Substitutions in a minibinder against a bacterial winged helix-turn-helix transcriptional regulator

The target is a winged helix-turn-helix transcriptional regulator from bacteria.

Target sequence: MAVQLNTGECRLLADFFTLFGNGTRLRIFCALQGGRKTVSELAEDVGVSLQNVSQHLRLMREKGAVATEKEGQHVYYWVVDQRLMQGTCLIRDALWDATRRRSSEVLRDAEAEPRR

Starting binder sequence: GAKPLTKEDAYEMADFLEVLDFDLEQEGKLATRKTARRFLRKLAKKFPDFDYFFVILPDPYEPGGDINIGAATKDGSTSVLLYSMALDPNDND

Structure prediction before any mutation:
């Protein structure tokens, strides 16, 4: 499959990747994998301060990665589209595969070098 | 005298502030210094067993920033930041 991106699509993707170039925001995003959660539930799950989580969630919502809904006396956050989560998992797998391939190539090269 | 500030209490307070912030946003508004003071009064009313709620405002000489809302015990032995919300960059209070 060929991917061709215009300037606007490149900007959209760059903004998305910048959003998740923060480890805490990525952990918050992953904590939503199992379903919607409140600010306090996310703070407990991720193990960071309430203030920090609320700040990150606002940015993630502003950038379109999560949505909110008020039900009763609670506001819940959830991932807008599961393809965002699925894409993150695919990127993780590709990056780990590349790391393992480089390690294997180093070992094979070390074992083969004496022939030269 | 005052009730100790537990993690569960802070969680309830933060979730309540999130509702207030959500309602503000549904009105198309960002928080102002006046809004922050109103939120403190609502916190005190909702959680009457707790002594002190406070606001940390951004530097008045720098535009924008975040408003941080917290709770503390009277003797200052425990304090916690509960929530962060964006300050309206046009707020001149």
């Amino acid at each position: 499959m060929a991917v061709q991106l215009n300037t606007g699509e490149c900007r959209l993707l760059a903004d998305f990747f910048t959003l998740f170039g923060n480890g805490t925001r990525l952990r918050i995003f992953c904590a939503l994998q199992g379903g919607r959660k409140t600010v306090s539930e996310l703070a407990e799950d991720v193990g960071v301060s309430l203030q920090n989580v609320s700040q990150h969630l606002r940015l993630m919502r502003e950038k379109g990665a999560v949505a909110t809904e008020k039900e009763g006396q609670h506001v819940y956050y959830w991932v807008v589209d599961q393809r965002l989560m699925q894409g993150t998992c695919l990127i993780r797998d590709a990056l780990w595969d590349a790391t393992r391939r480089r390690s294997s190539e180093v070992l094979r090269d070390a074992e083969a070098e004496p022939r030269r | 005298g005052a009730k100790p500030l537990t993690k569960e209490d802070a969680y309830e307070m933060a979730d309540f502030l999130e509702v207030l912030d959500f309602d503000l946003e549904q009105e198309g508004k960002l928080a102002t210094r006046k809004t922050a003071r109103r939120f403190l009064r609502k916190l005190a009313k909702k959680f009457p067993d707790f002594d002190y709620f406070f606001v940390i405002l951004p530097d008045p000489y720098e535009p924008g920033g975040d408003i941080n809302i917290g709770a503390a015990t009277k003797d200052g032995s425990t304090s916690v930041l509960l929530y962060s919300m964006a300050l309206d960059p046009n707020d001149n209070d």

All structures and binding effects here are model predictions, and experiments might show something different.

1. A14W, in the binder's first helix, gives a much poorer predicted binder than the starting design. Ala14 rests against target Leu50, and tryptophan extends that contact to target Val39, Gln51 and Ser54. Although some neighbours also gain contacts, binder Asp15 loses its hydrogen bond to the target Ser40 backbone, and binder Tyr11 and Glu18 part from target Glu44 and Val39, respectively. The bulky ring probably disturbs the seating of the helix. The starting design remains the running best.

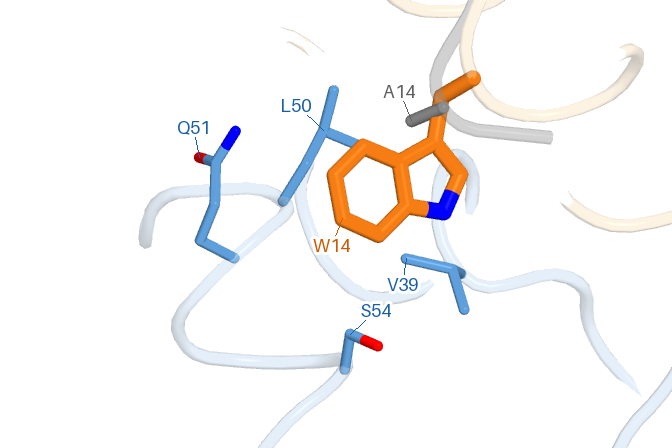
A14W, with the old side chain in gray, the new one in orange, and target Val39, Leu50, Gln51 and Ser54 in blue. Throughout, dashed lines are the polar contacts of just the one model drawn; a bond that most other predictions lack is treated as absent in the text.

2. With F22M, also in the first helix, the design is expected to be a far weaker binder. Phe22 lies against Thr68, Lys70 and Val75 on the target's strands, whereas the methionine variant cannot be placed reliably on the target. A flexible chain seems a poor replacement for a broad, rigid ring on this surface, even though both are hydrophobic. Phe22 stays.

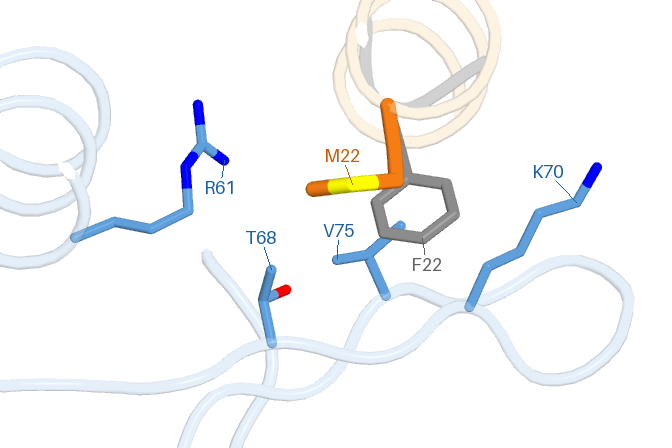
F22M with target Arg61, Thr68, Lys70 and Val75.

3. D66Q, in the binder's second strand, makes a much poorer predicted binder. Asp66 hydrogen-bonds to target Gln55, while the longer, neutral glutamine finds no lasting partner. Packing also disappears between binder Asn68 and target Gln51, and between binder Ala86 and target Arg58. The short carboxylate may help hold the binder's strands against this target helix, and it is retained.

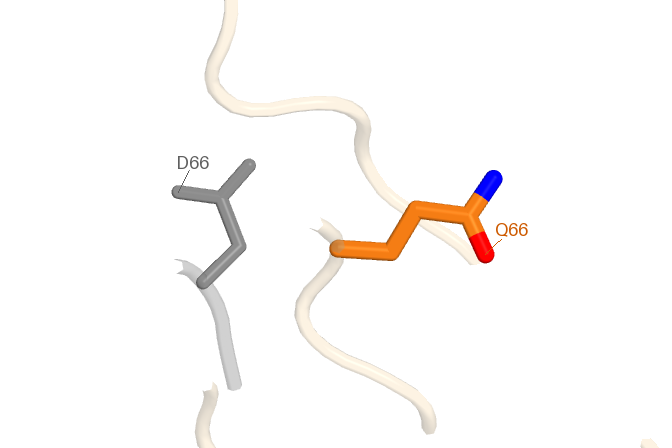
D66Q, with the old binder laid onto the new pose and no target residue close enough to draw.

4. K46E, in the second helix, leaves predicted binding about the same. Lys46 only grazes target Gln73, and glutamate makes no persistent contact with the target. Tolerance of a charge reversal suggests that this peripheral position contributes little. The substitution is not carried forward.

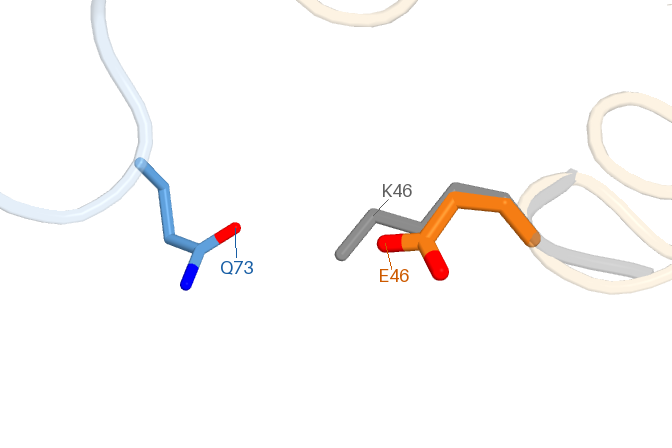
K46E with target Gln73.

5. The design with L81F, in the third strand, is a poorer predicted binder than the running best. Leucine and phenylalanine both lean against target Gln51, but binder Ser84 loses its own packing with that residue. The larger ring may fit less easily beside the polar glutamine, although the contacts do not establish a cause. Leu81 is kept.

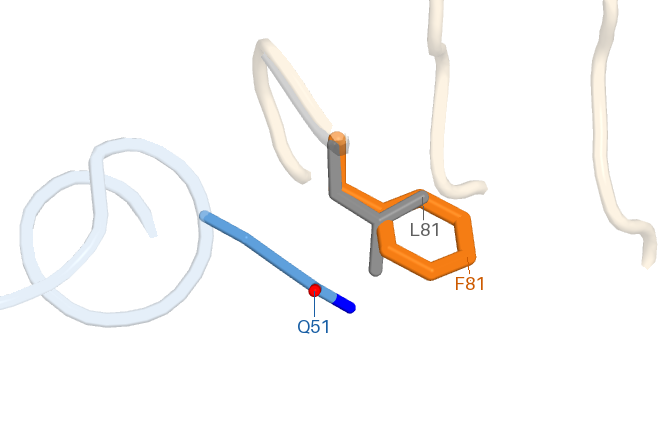
L81F with target Gln51.

6. Y11N, in the first helix, is expected to give a far weaker binder. Tyr11 spans target Ser40, Glu44 and Leu50, and with asparagine in its place the model finds no dependable arrangement of the complex. A small amide presumably cannot cover the same surface or shelter the leucine as an aromatic ring does. The running best is unchanged.

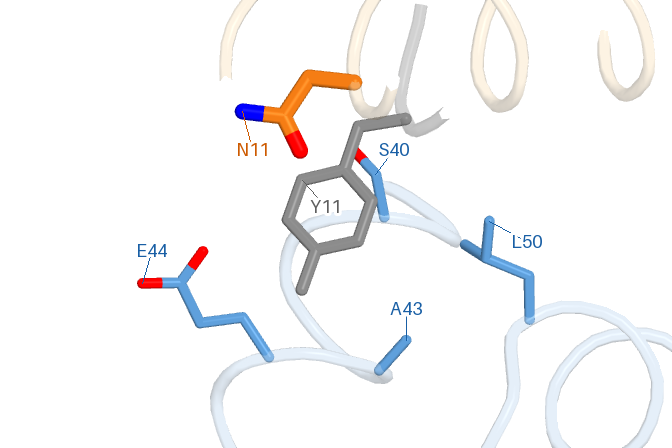
Y11N, with the variant laid onto the earlier design's pose, beside target Ser40, Ala43, Glu44 and Leu50.

7. L82N, in the third strand, yields a much poorer predicted binder. Leu82 makes only glancing contact with target Leu50 and Gln51, yet the variant's position on the target becomes uncertain. So light a contact hardly explains the loss. The leucine may instead support the binder's own fold, a role that suits polar asparagine badly, and it stays.

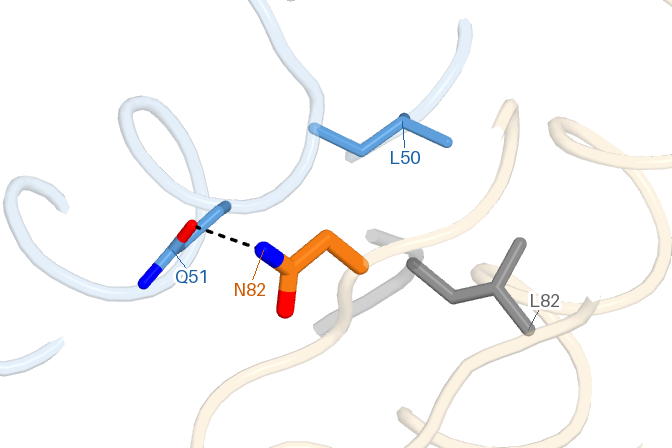
L82N with target Leu50 and Gln51.

8. With L81N, in the same strand, the design is expected to bind about as well as the running best. Asparagine preserves the leucine's packing against target Gln51 and adds a hydrogen bond to it. Binder Ser84 loses its Gln51 contact, as in design 5, so that loss alone is unlikely to explain the phenylalanine result. Size may matter more than polarity at position 81. The substitution is not adopted.

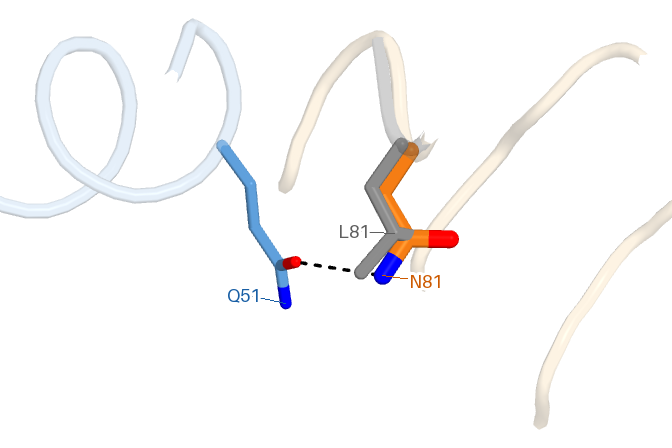
L81N with target Gln51.

9. A86F, further along the third strand, makes a far poorer predicted binder. The methyl group of Ala86 sits against target Arg58, while the phenylalanine variant has no trustworthy bound structure. Aromatic rings can stack with arginine, but there may be no room to do so here. Ala86 remains.

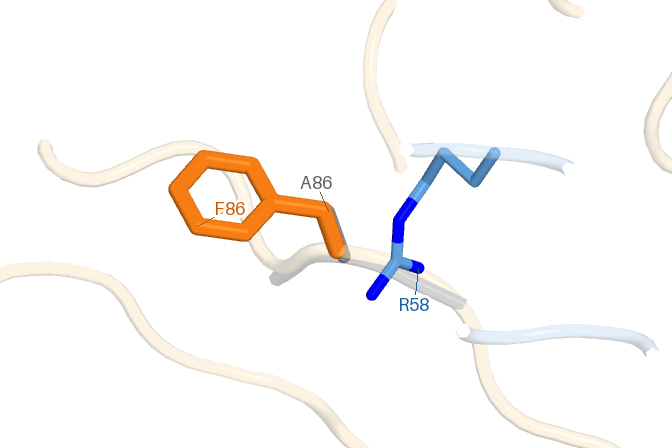
A86F with target Arg58.

10. The design carrying L82K, in the third strand, is expected to be a much weaker binder. Leucine brushes target Leu50 and Gln51, and lysine leaves the docking unresolved. Both a neutral polar residue and a charged one have now fared badly here, which supports a structural role for the hydrophobic side chain. Leu82 is retained.

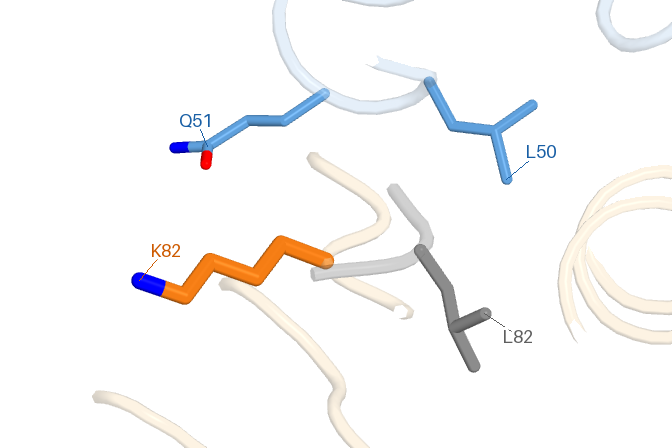
L82K with target Leu50 and Gln51.

11. A86S, in the third strand, gives a much poorer predicted binder. Serine adds only a hydroxyl to the alanine that meets target Arg58, yet the complex can no longer be modelled with confidence. Bulk alone therefore seems insufficient to explain this position, which may need a side chain that is both small and nonpolar. The starting design is still the running best.

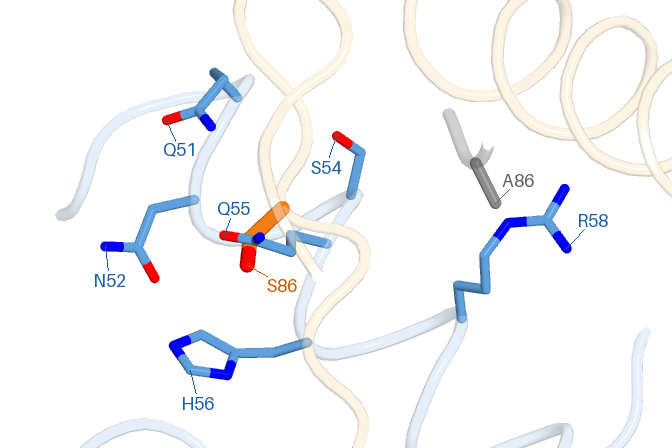
A86S, with the variant laid onto the earlier design's pose, beside target residues including Ser54, Gln55 and Arg58.

12. Y83H, in the third strand, gives a better predicted binder. Tyr83 simply rests against target Ser54, whereas histidine forms a hydrogen bond with it. Binder Ser84 also gains a hydrogen bond to target Arg58. The smaller ring, whose nitrogens can donate or accept hydrogen bonds, plausibly lets the strand settle against this polar helix face. This design becomes the running best.

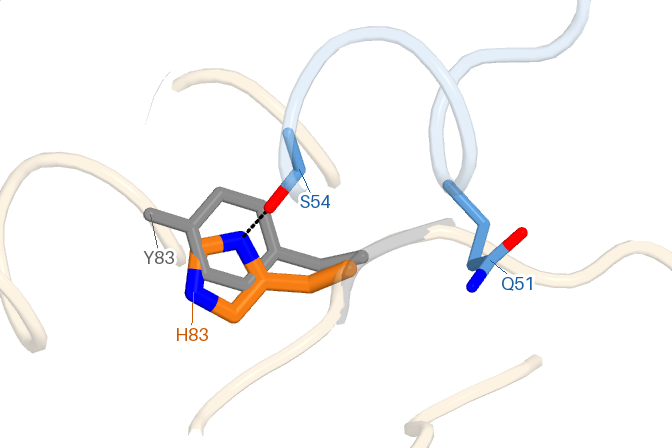
Y83H with target Gln51 and Ser54.

13. L81F, now made in the third strand alongside His83, is expected to produce a far weaker binder than the running best. Both side chains contact target Gln51 and nothing else is gained or lost, so the contacts do not explain the drop. Phenylalanine is disfavored in both backgrounds, and the design with Y83H alone goes forward.

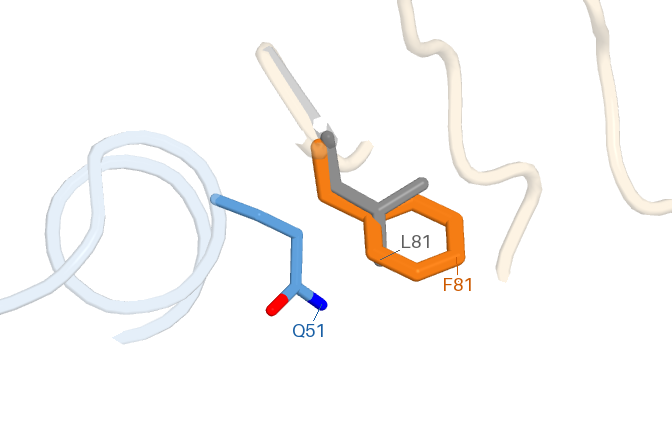
L81F with target Gln51.

14. With E62Q, in a binder loop, the design is expected to be a stronger binder. Neither glutamate nor glutamine keeps a stable contact with the target, so no direct interaction accounts for the gain. Removing a negative charge from an acidic loop might alter its conformation or the surrounding electrostatics. E62Q joins Y83H in the running best.

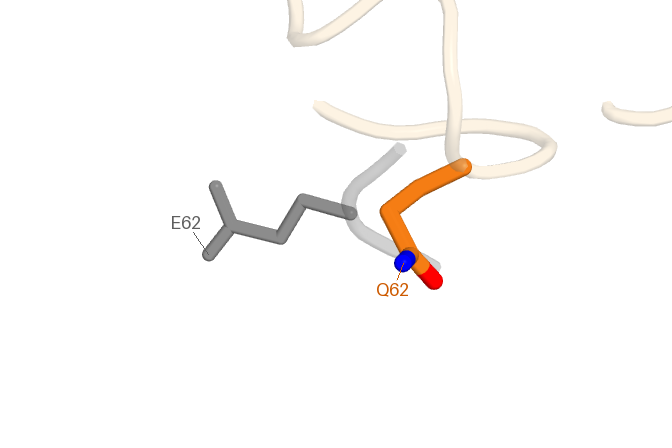
E62Q, with the old binder laid onto the new pose and no target residue near enough to show.

15. D15E, in the first helix, makes a comparable predicted binder. Asp15 hydrogen-bonds to target Ser40, including its backbone. The longer glutamate bonds to target Thr38, Ser40 and His74 and lies against Thr38 and Ser40, but the backbone bond goes, as does binder Tyr11's packing with target Glu44. The gains and losses appear to cancel, and Asp15 is kept.

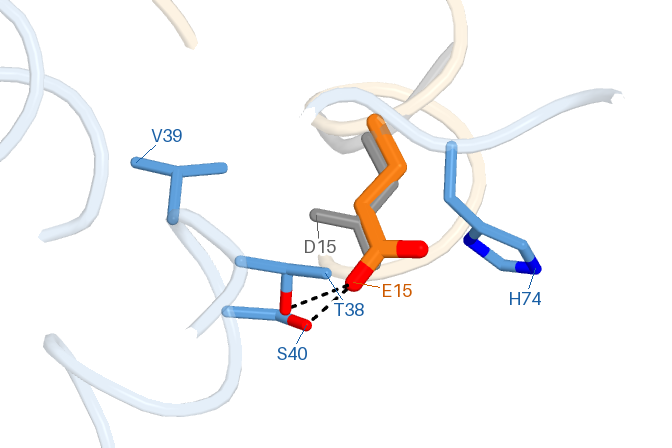
D15E with target Thr38, Val39, Ser40 and His74.

16. Y61D, in the loop that holds binder Gln62, leaves expected binding essentially unchanged. Neither tyrosine nor aspartate engages the target consistently. Adding a negative charge here has little effect, which suggests that net charge alone does not explain design 14. The running best keeps Tyr61.

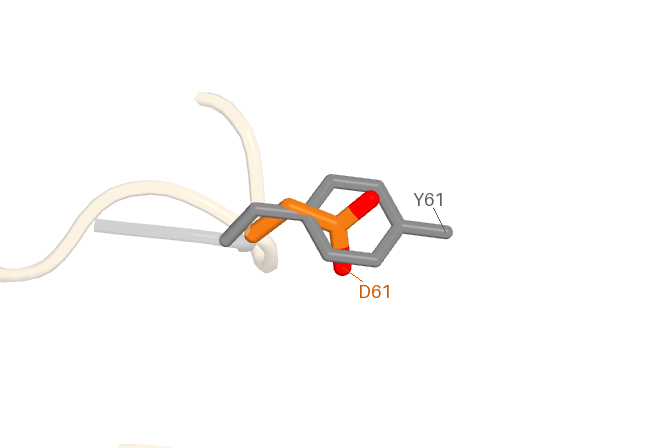
Y61D, with no target residue close enough to draw.

17. S84D, in the third strand, yields a far poorer predicted binder. Ser84 nestles against target Gln51 and Gln55, hydrogen-bonds through its backbone to target Ser54 and Arg58, and also bonds to Arg58 through its side chain. Aspartate sustains none of this, despite a charge that could complement arginine. Binder Glu18 gains a hydrogen bond to target Ser54, while binder Val19 leaves target Gln73. The carboxylate is probably too large or too costly to bury here, and Ser84 stays.

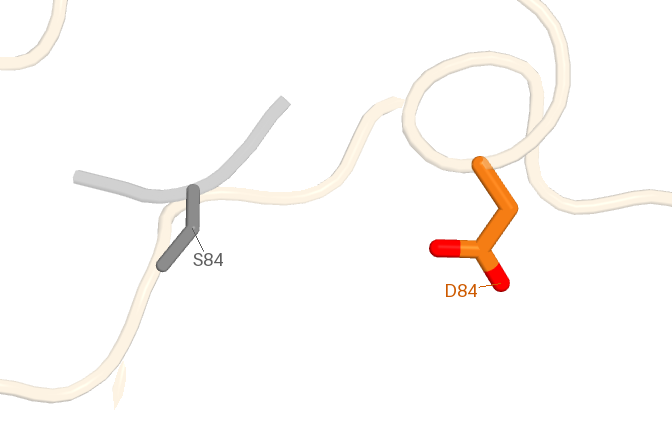
S84D, with the old binder laid onto the new pose and no target residue within drawing range.

18. A86K, in the third strand, is expected to make a much weaker binder. Alanine's contact with target Arg58 is lost, and lysine finds no consistent replacement. The binder shifts, separating its Val19 from target Gln73 and His74. Repulsion from the arginine may contribute, but a need for a small nonpolar residue better fits all three replacements tried here. The substitution is dropped.

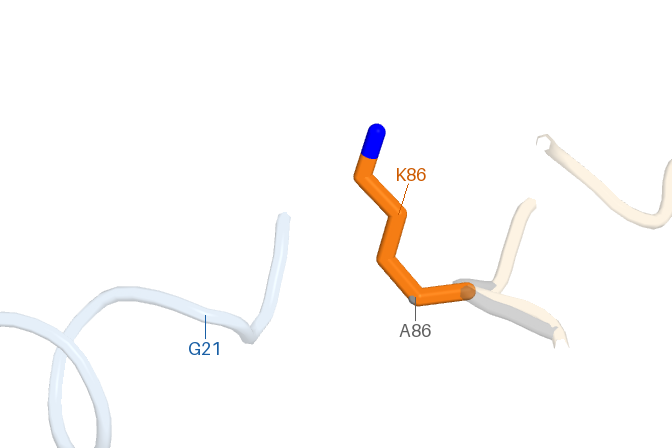
A86K, with the old binder laid onto the new pose and target Gly21 shown.

The best design overall is design 14, which carries Y83H and E62Q. It is a better predicted binder than the starting design, and its interface is modelled with confidence.

Final binder sequence: GAKPLTKEDAYEMADFLEVLDFDLEQEGKLATRKTARRFLRKLAKKFPDFDYFFVILPDPYQPGGDINIGAATKDGSTSVLLHSMALDPNDND

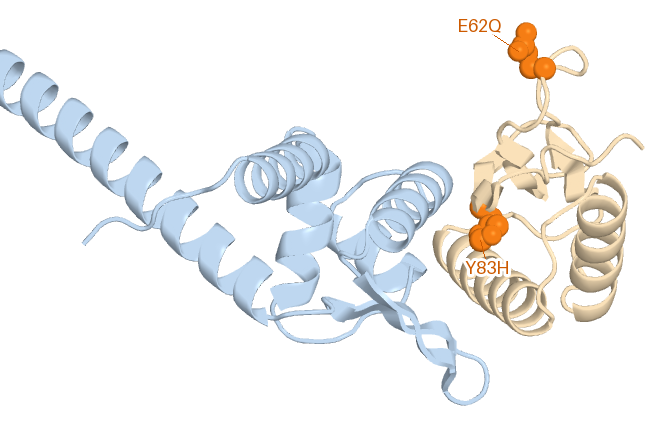
The whole final complex, with the target in pale blue, the binder in pale orange, and the side chains changed by Y83H and E62Q as orange spheres.

The predictions favor a binder that meets this target with both its first helix and its strands. On the helix, they favor aromatic residues at 11 and 22: Tyr11 over target Ser40, Glu44 and Leu50, and Phe22 over target Thr68, Glu69, Lys70 and Val75. Between them, small Ala14 suits target Leu50, and either acidic residue at 15 can bond to target Ser40. In the final model, binder Glu18 also hydrogen-bonds to target Tyr77, binder Val19 meets target Gln73 and His74, and binder Lys7, Asp23 and Glu25 form salt bridges with target Glu44, Lys70 and Arg61, respectively. These last positions are not varied in any design, so their preferences are untested.

Against the target helix bearing Gln51, Ser54, Gln55 and Arg58, the predictions favor compact side chains, several of them able to hydrogen-bond. These are binder Asp66, leucine or asparagine at 81, His83, Ser84 and Ala86, with the untested Asn68 also bonding to target Gln51. Hydrophobic Leu82 and neutral Gln62 are preferred in the binder too, apparently for indirect reasons. The predictions argue against bulky rings at 14, 81 or 86, giving up the rings at 11 or 22, polar or charged residues at 82 or 86, glutamine at 66 and aspartate at 84.